Scientist: The target is a DUF3783 domain-containing protein from Anaerosporobacter, possibly just one domain of it.

Target sequence: MEKILLFQSKEATNIRKIATPMHIKVVEVEVSQFKQTLGKLAGYDKEEEDIVYEGEAPEGSLMVFCDFTESHFNTMLQKMRAAKIPMTYKAVMTAVNRTWDVFHMYEEMEMERKAYENRK

Starting nanobody, numbered sequentially: QVQLQESGGGLVQAGGSLRLSCAASGIIFNEALAAWYRQTPGKQRERIAIIKFNATIEYVDSVKGRFTISRDDAKNTMYLQMNSLIPEDTAVYYCNLKRLFLGEFEDFWGRGTQVTVSS

Structure prediction before any mutation:
Amino acid sequence: MEKILLFQSKEATNIRKIATPMHIKVVEVEVSQFKQTLGKLAGYDKEEEDIVYEGEAPEGSLMVFCDFTESHFNTMLQKMRAAKIPMTYKAVMTAVNRTWDVFHMYEEMEMERKAYENRK
Amino acid sequence: QVQLQESGGGLVQAGGSLRLSCAASGIIFNEALAAWYRQTPGKQRERIAIIKFNATIEYVDSVKGRFTISRDDAKNTMYLQMNSLIPEDTAVYYCNLKRLFLGEFEDFWGRGTQVTVSS
Repeated sequence: MEKILLFQSKEATNIRKIATPMHIKVVEVEVSQFKQTLGKLAGYDKEEEDIVYEGEAPEGSLMVFCDFTESHFNTMLQKMRAAKIPMTYKAVMTAVNRTWDVFHMYEEMEMERKAYENRK
Repeated sequence: QVQLQESGGGLVQAGGSLRLSCAASGIIFNEALAAWYRQTPGKQRERIAIIKFNATIEYVDSVKGRFTISRDDAKNTMYLQMNSLIPEDTAVYYCNLKRLFLGEFEDFWGRGTQVTVSS
């Protein structure tokens, strides 16, 4: 089932306007869940422990695409760009990052951005 | 920069086998959507096998049971094992990788390798 995990974004309503016609579920993840894995949050790894986090959120918004078709990737990205929906980080759930918690995902996204800027 | 290089094509008799390889640099296969396409003269390029982002594999019906896509993450190489080849498999075969990078969906292609199946 195609879904979007959404983290720290004020744009959930606007994202649902694009996603719902394509039958894509939007899951808004609370900061208290940020020590859970992406796979657990997507409802795949239900044996994973429910860890409650009580600290500060990382900076920025994140969306994670789960099980998207290529067509829906292109449509989602195009319509978000046209609607000027802000999003700090966009990622795809892979077999590798499915096992990462949200903080690890944020860290990797920021490392990717910095590495690209340093190549300029 | 991303570079894809196919190898393993050639001439083979019907019923034979070939193994195609696609070596990548500048991109990691296990973070990408990886696929094999083929194209015969005068026809549109057809995706025949894919490893999706979640690592699931799909084939078109015409190659199911005869072709096997795989990858070796340690060698950063994707493979297409082609068994029980028939003349209709004659085509140029292309390696394709797609990824989401810095919020943009990127698409990379190899130059292609010719496979010719003689009767």

What is the site like?

Colleague: It spans strand residues Lys90 to Val92, loops bearing Asp67 and Thr94, and helices bearing Glu70, Phe73, Leu77, Glu112 and Tyr116. All structures and outcomes here are computed, with no binder made or assayed.

Scientist: Take E31R and L33F in CDR1, with L100F in CDR3. Binder Glu31 grazes target Thr94, Leu33 has no steady partner, and Leu100 lies against target Phe65 and Lys90 to Val92.

Colleague: This candidate underperforms the start in silico. Arg31 forms salt bridges with target Glu108 and Glu112, Phe33 meets target Glu70 and Phe73, and Phe100 adds target Leu77. Those gains don't explain the loss.

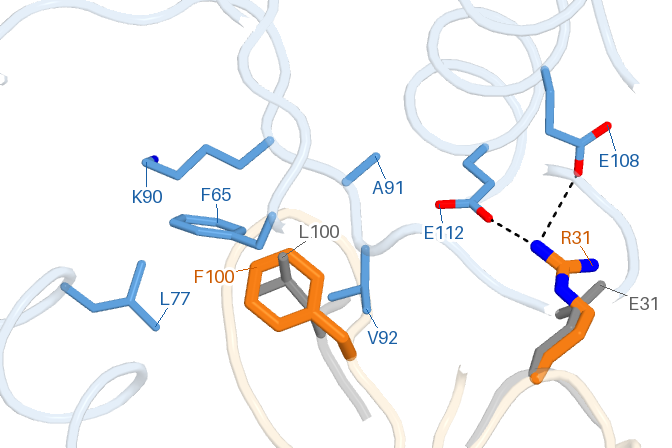
L100F and E31R near target Leu77, Val92, Glu108 and Glu112, with old side chains gray, new ones orange and target residues blue. In every panel, a dashed line is a polar contact in that particular model; the description keeps to bonds found in a majority of the models.

Scientist: What about K52N in CDR2, where the lysine has no lasting contact?

Colleague: Predicted binding is much weaker. Asn52 hydrogen-bonds to the target's Glu70 backbone, but binder Leu100 loses target Phe65 and Lys90, suggesting an unfavorable shift in pose.

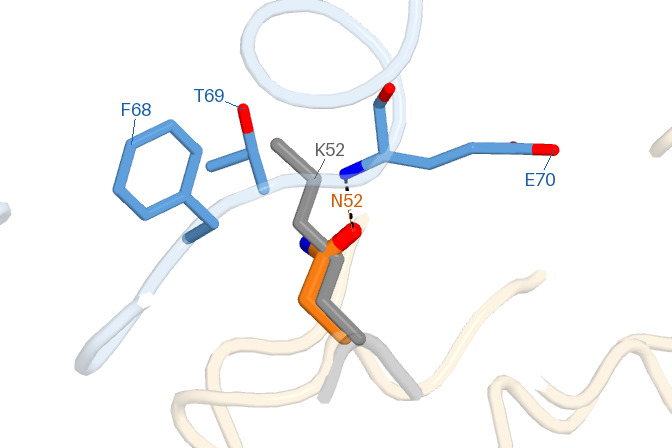
K52N near target Phe68, Thr69 and Glu70, with the old binder laid onto the new pose.

Scientist: And N30I, F53L and G103E? Binder Asn30 brushes target Thr94 and Val96, Phe53 rests on target Phe73 and Val92, and Gly103 skims target Leu77 and Lys90.

Colleague: The set is predicted to be strongly deleterious. No reliable pose emerges, and the three effects can't be separated.

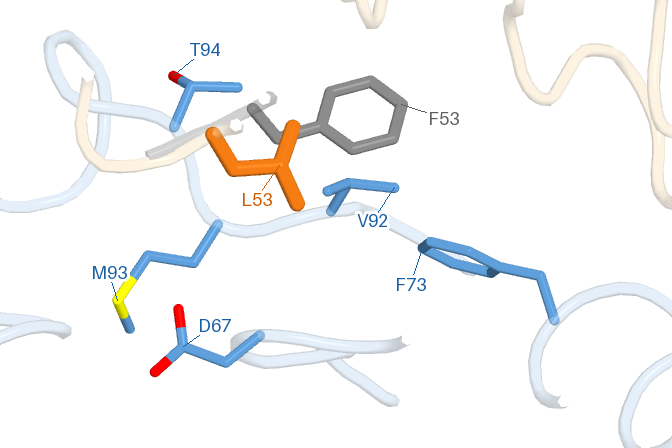
F53L, laid onto the earlier pose, near target Phe73 and Val92.

Scientist: Suppose K52N and L100F join N54L in CDR2, where Asn54 hydrogen-bonds to target Asp67.

Colleague: That is predicted to bind more tightly, and becomes the incumbent. Leu54 settles against target Asp67, Met93 and Thr94, Phe100 reaches target Leu77, and Asn52 only grazes target Asp67. Added nonpolar contact probably helps, though no single replacement can take the credit.

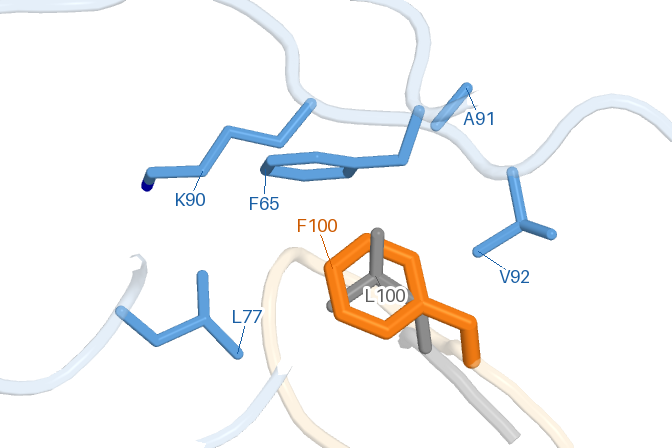
L100F among target Phe65, Leu77, Lys90, Ala91 and Val92.

Scientist: From there, L54I and L102I? Binder Leu54 has those partners, while Leu102 in CDR3 contacts target Glu112, Arg113 and Tyr116.

Colleague: They are predicted to destabilize the complex greatly. Ile54 keeps target Met93 and finds Tyr44, but loses Asp67 and Thr94. Ile102 loses target Arg113 and a backbone hydrogen bond to Glu112. Branching nearer the backbone may fit poorly at either position.

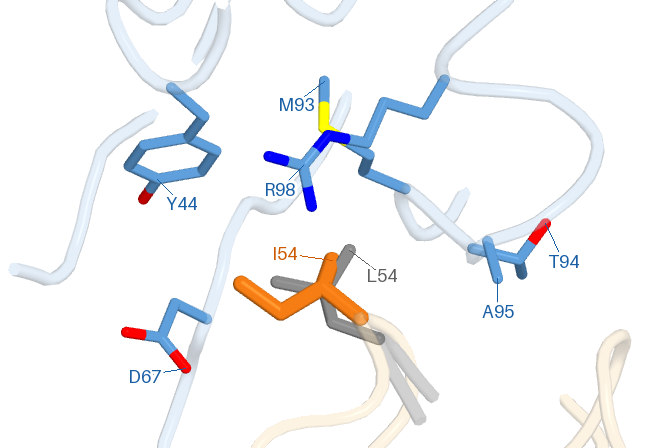
L54I near target Tyr44, Asp67, Met93 and Thr94.

Scientist: How about F100G, removing the ring that lies against target Phe65, Leu77 and Lys90 to Val92?

Colleague: It underperforms badly in silico, with no credible pose. Glycine has no side chain to bury, so a hydrophobic anchor is probably lost.

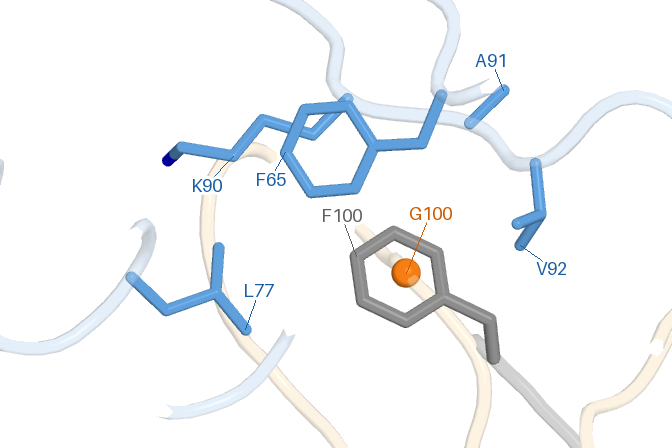
F100G beside target Phe65, Leu77 and Val92.

Scientist: And E31R alone, where the glutamate just brushes target Thr94?

Colleague: Predicted binding is far weaker, and the pose becomes uncertain. So faint a contact doesn't explain that, but arginine may also have burdened the earlier candidate that carried it.

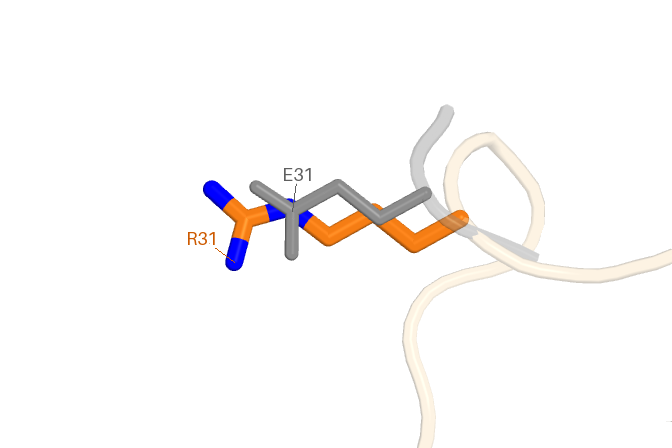
E31R, with no target residue close enough to be drawn.

Scientist: What of F53V with K98N? Binder Phe53 now touches target Val92 and Thr94, and Lys98 in CDR3 grazes target Glu70.

Colleague: The pair is predicted to bind much more weakly. Val53 keeps a backbone hydrogen bond to target Ala95 but loses Val92, and Asn98 holds nothing steadily. Either the lost ring or the lost charge could matter.

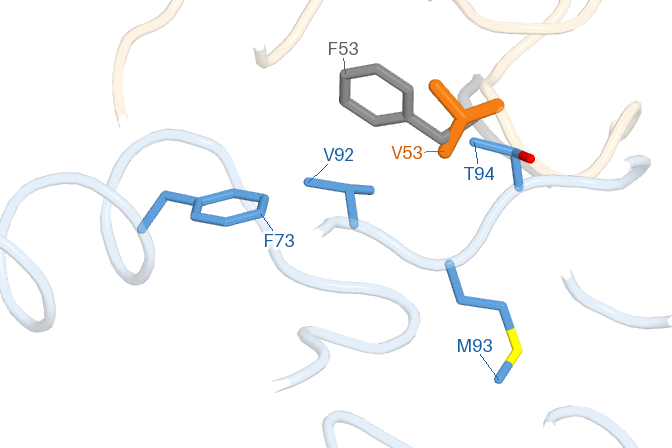
F53V near target Phe73, Val92 and Thr94.

Scientist: Consider L33F with F105M. Binder Leu33 lacks a steady partner, and Phe105 in CDR3 lies on target Phe73 and Leu77.

Colleague: This outperforms the incumbent in silico and replaces it. Phe33 covers target Phe68, Thr69, Glu70 and Phe73, while Met105 keeps only Phe73. Binder Asn52 gains hydrogen bonds to target Asp67 and the Phe68 backbone. The ring plausibly fills unused space, though methionine may contribute too.

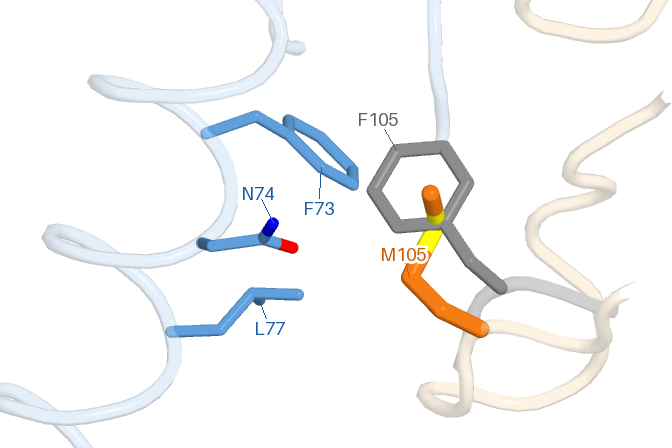
F105M near target Phe73, Asn74 and Leu77.

Scientist: Then F53Y, where the phenylalanine is left touching target Val92?

Colleague: It is predicted to be beneficial, and is carried forward. Tyr53 keeps target Val92 and regains Thr94. Its hydroxyl may suit the polar edge of that patch, although no new hydrogen bond appears.

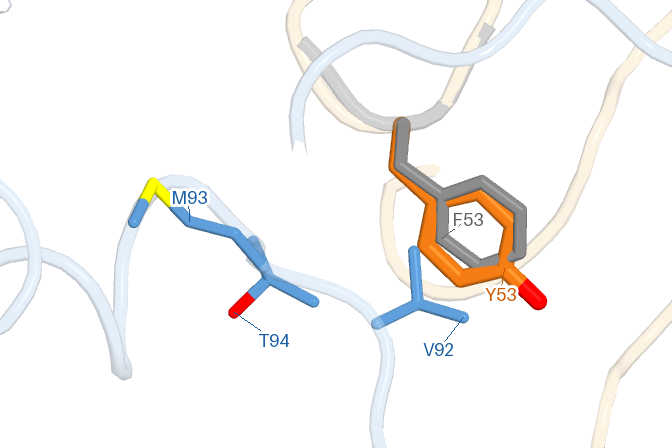
F53Y beside target Val92, Met93 and Thr94.

Scientist: And L54Y? The leucine nestles against target Tyr44, Asp67, Met93 and Thr94.

Colleague: It is predicted to destabilize the complex severely. Tyr54 retains those partners and hydrogen-bonds to target Arg98, yet binder Tyr53 loses target Thr94. Perhaps the larger ring displaces its neighbor.

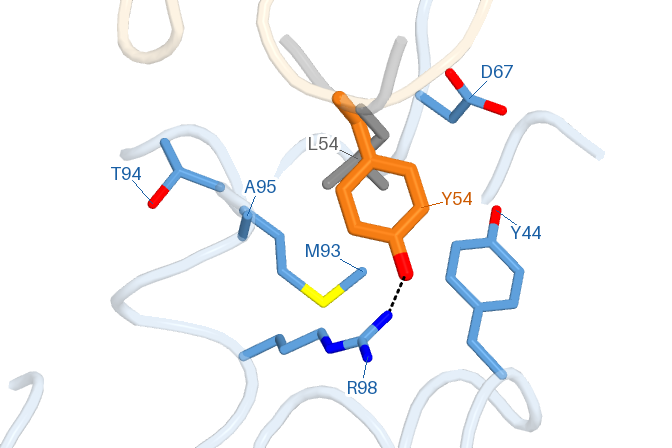
L54Y among target Tyr44, Asp67, Met93, Thr94 and Arg98.

Scientist: What about Y53N, L54I and F101L? Binder Tyr53 and Leu54 share target Thr94, while Phe101 in CDR3 skims target Glu112 and Tyr116.

Colleague: Together they fall far behind in silico, without a dependable pose. The blame can't be assigned, but losing the ring at 53 and branching at 54 both echo earlier setbacks.

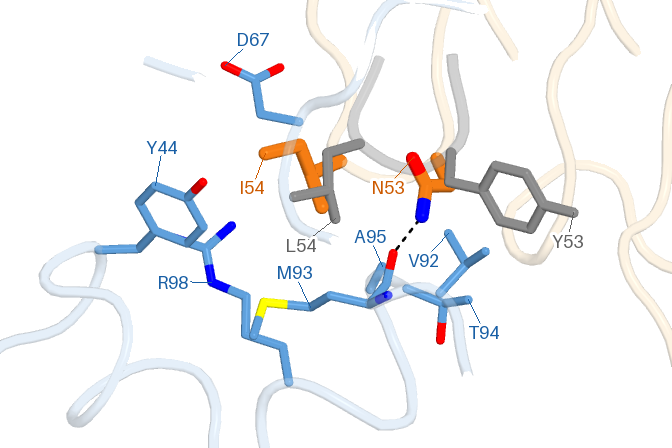
L54I and Y53N near target Tyr44, Asp67, Val92 and Thr94.

Scientist: And N52R with M105L? Binder Asn52 hydrogen-bonds to target Asp67 and the backbone at Asp67 and Phe68, and Met105 touches target Phe73.

Colleague: Predicted binding drops sharply. Arg52 forms a salt bridge with target Asp67 but gives up the backbone bonds, while Leu105 still touches target Phe73. An exposed charge pair may be poor compensation, though leucine could share responsibility.

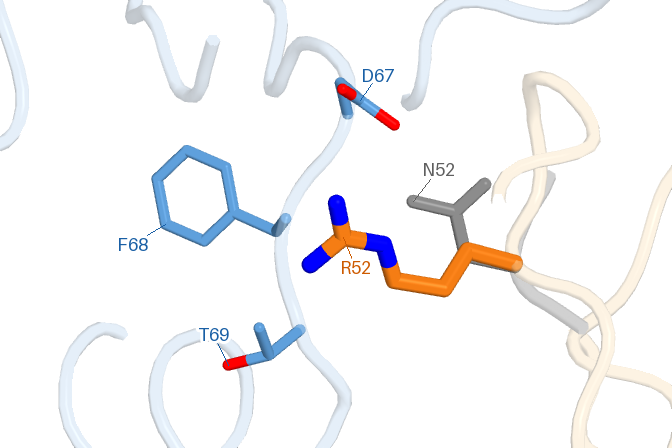
N52R beside target Asp67, Phe68 and Thr69.

Scientist: How does Y53W fare, given the tyrosine's contacts with target Val92 and Thr94?

Colleague: It is predicted to be neutral, so the incumbent stays. Trp53 keeps target Val92 and trades Thr94 for Phe65, Phe68 and Phe73, apparently an even exchange.

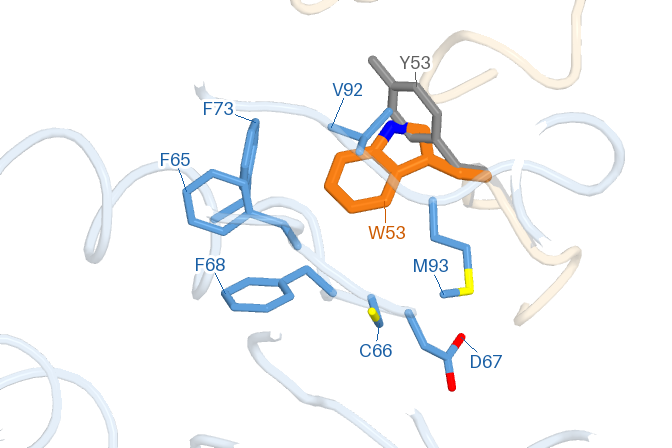
Y53W among target Phe65, Phe68, Phe73 and Val92.

Scientist: Take F33L with T56S. Binder Phe33 covers target Phe68 to Glu70 and Phe73, and Thr56 in CDR2 hydrogen-bonds to target Asp67.

Colleague: That candidate is predicted to bind far more weakly. Neither new residue keeps a steady contact, and binder Arg47 and Ile50 both lose target Glu70. These contacts may support one another.

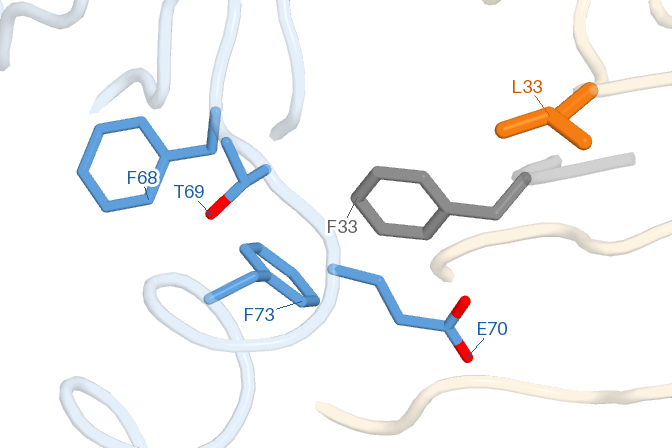
F33L near target Phe68, Thr69, Glu70 and Phe73.

Scientist: What about F100W and L102T? Binder Phe100 sits against target Phe73, Leu77, Lys90 and Val92, and Leu102 against target Glu112 and Tyr116.

Colleague: They are predicted to be highly deleterious. Both keep their partners, and Trp100 adds target Ala91 and a hydrogen bond to the Lys90 backbone, so the contacts don't account for it. Tryptophan might crowd the site, or threonine might bury too little.

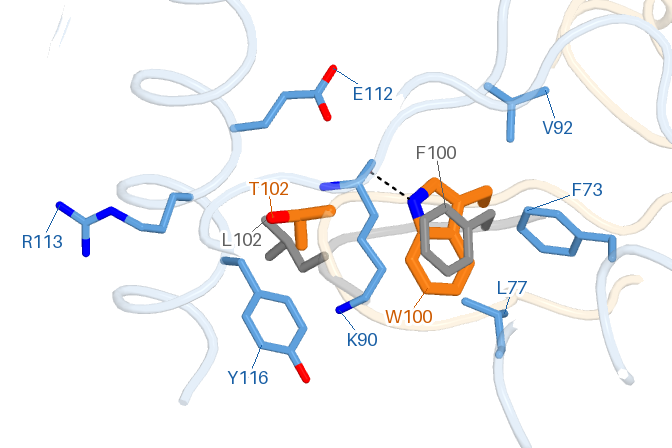
F100W and L102T near target Phe73, Leu77, Lys90, Glu112 and Tyr116.

Scientist: And F33N, L54Y and M105H? Binder Phe33 and Met105 share target Phe73, while Leu54 lies by target Met93.

Colleague: The trio underperforms heavily in silico, with no trustworthy pose. L54Y was already costly alone, and polar side chains probably suit target Phe73 poorly.

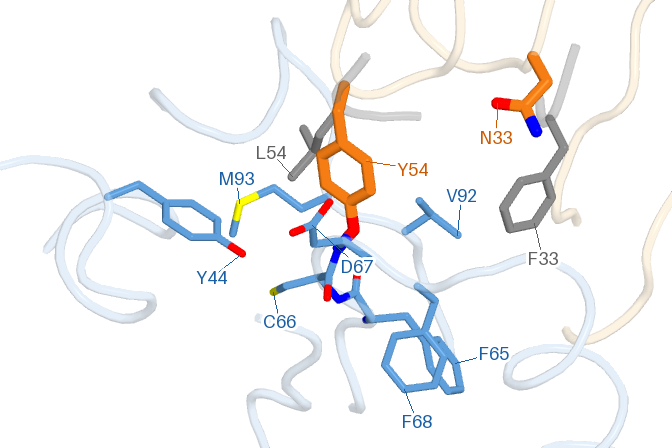
L54Y and F33N near target Tyr44, Asp67, Phe68 and Met93.

Scientist: Which design is best overall?

Colleague: The one carrying L33F, K52N, F53Y, N54L, L100F and F105M. Its predicted binding is far stronger than the start's, and its modelled interface is confident.

Final sequence: QVQLQESGGGLVQAGGSLRLSCAASGIIFNEAFAAWYRQTPGKQRERIAIINYLATIEYVDSVKGRFTISRDDAKNTMYLQMNSLIPEDTAVYYCNLKRFFLGEMEDFWGRGTQVTVSS

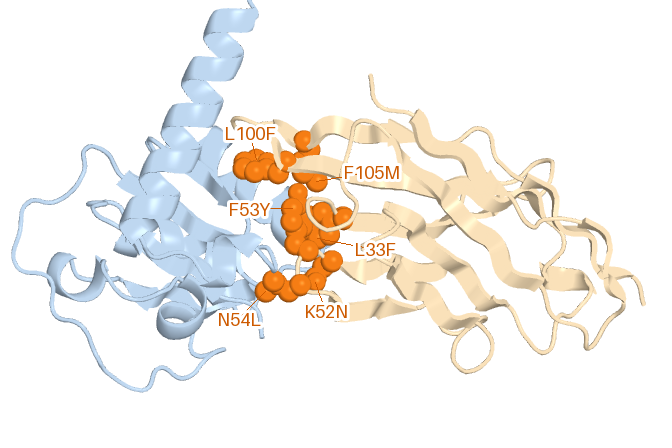
The final complex, target pale blue and binder pale orange, with side chains that differ from the start as orange spheres.

Scientist: So what does this target want?

Colleague: The predictions favor hydrophobic contact edged by hydrogen bonds. On the binder, that means Phe100 against target Leu77 and Val92, Phe33 and Met105 on target Phe73, and Leu102 against target Tyr116. Position 53 suits tyrosine or tryptophan, and 54 suits leucine. Binder Asn52 and Thr56 hydrogen-bond to target Asp67, though Asn52 appears only in improvements made with other replacements. Binder Arg47 and Lys98 pair with target Glu70.

The predictions disfavor arginine at 31, tyrosine at 54 and glycine at 100. Combinations that remove the ring at 53 or put isoleucine at 54 also fare poorly, and an extra salt bridge or hydrogen bond is no guarantee of stronger predicted binding.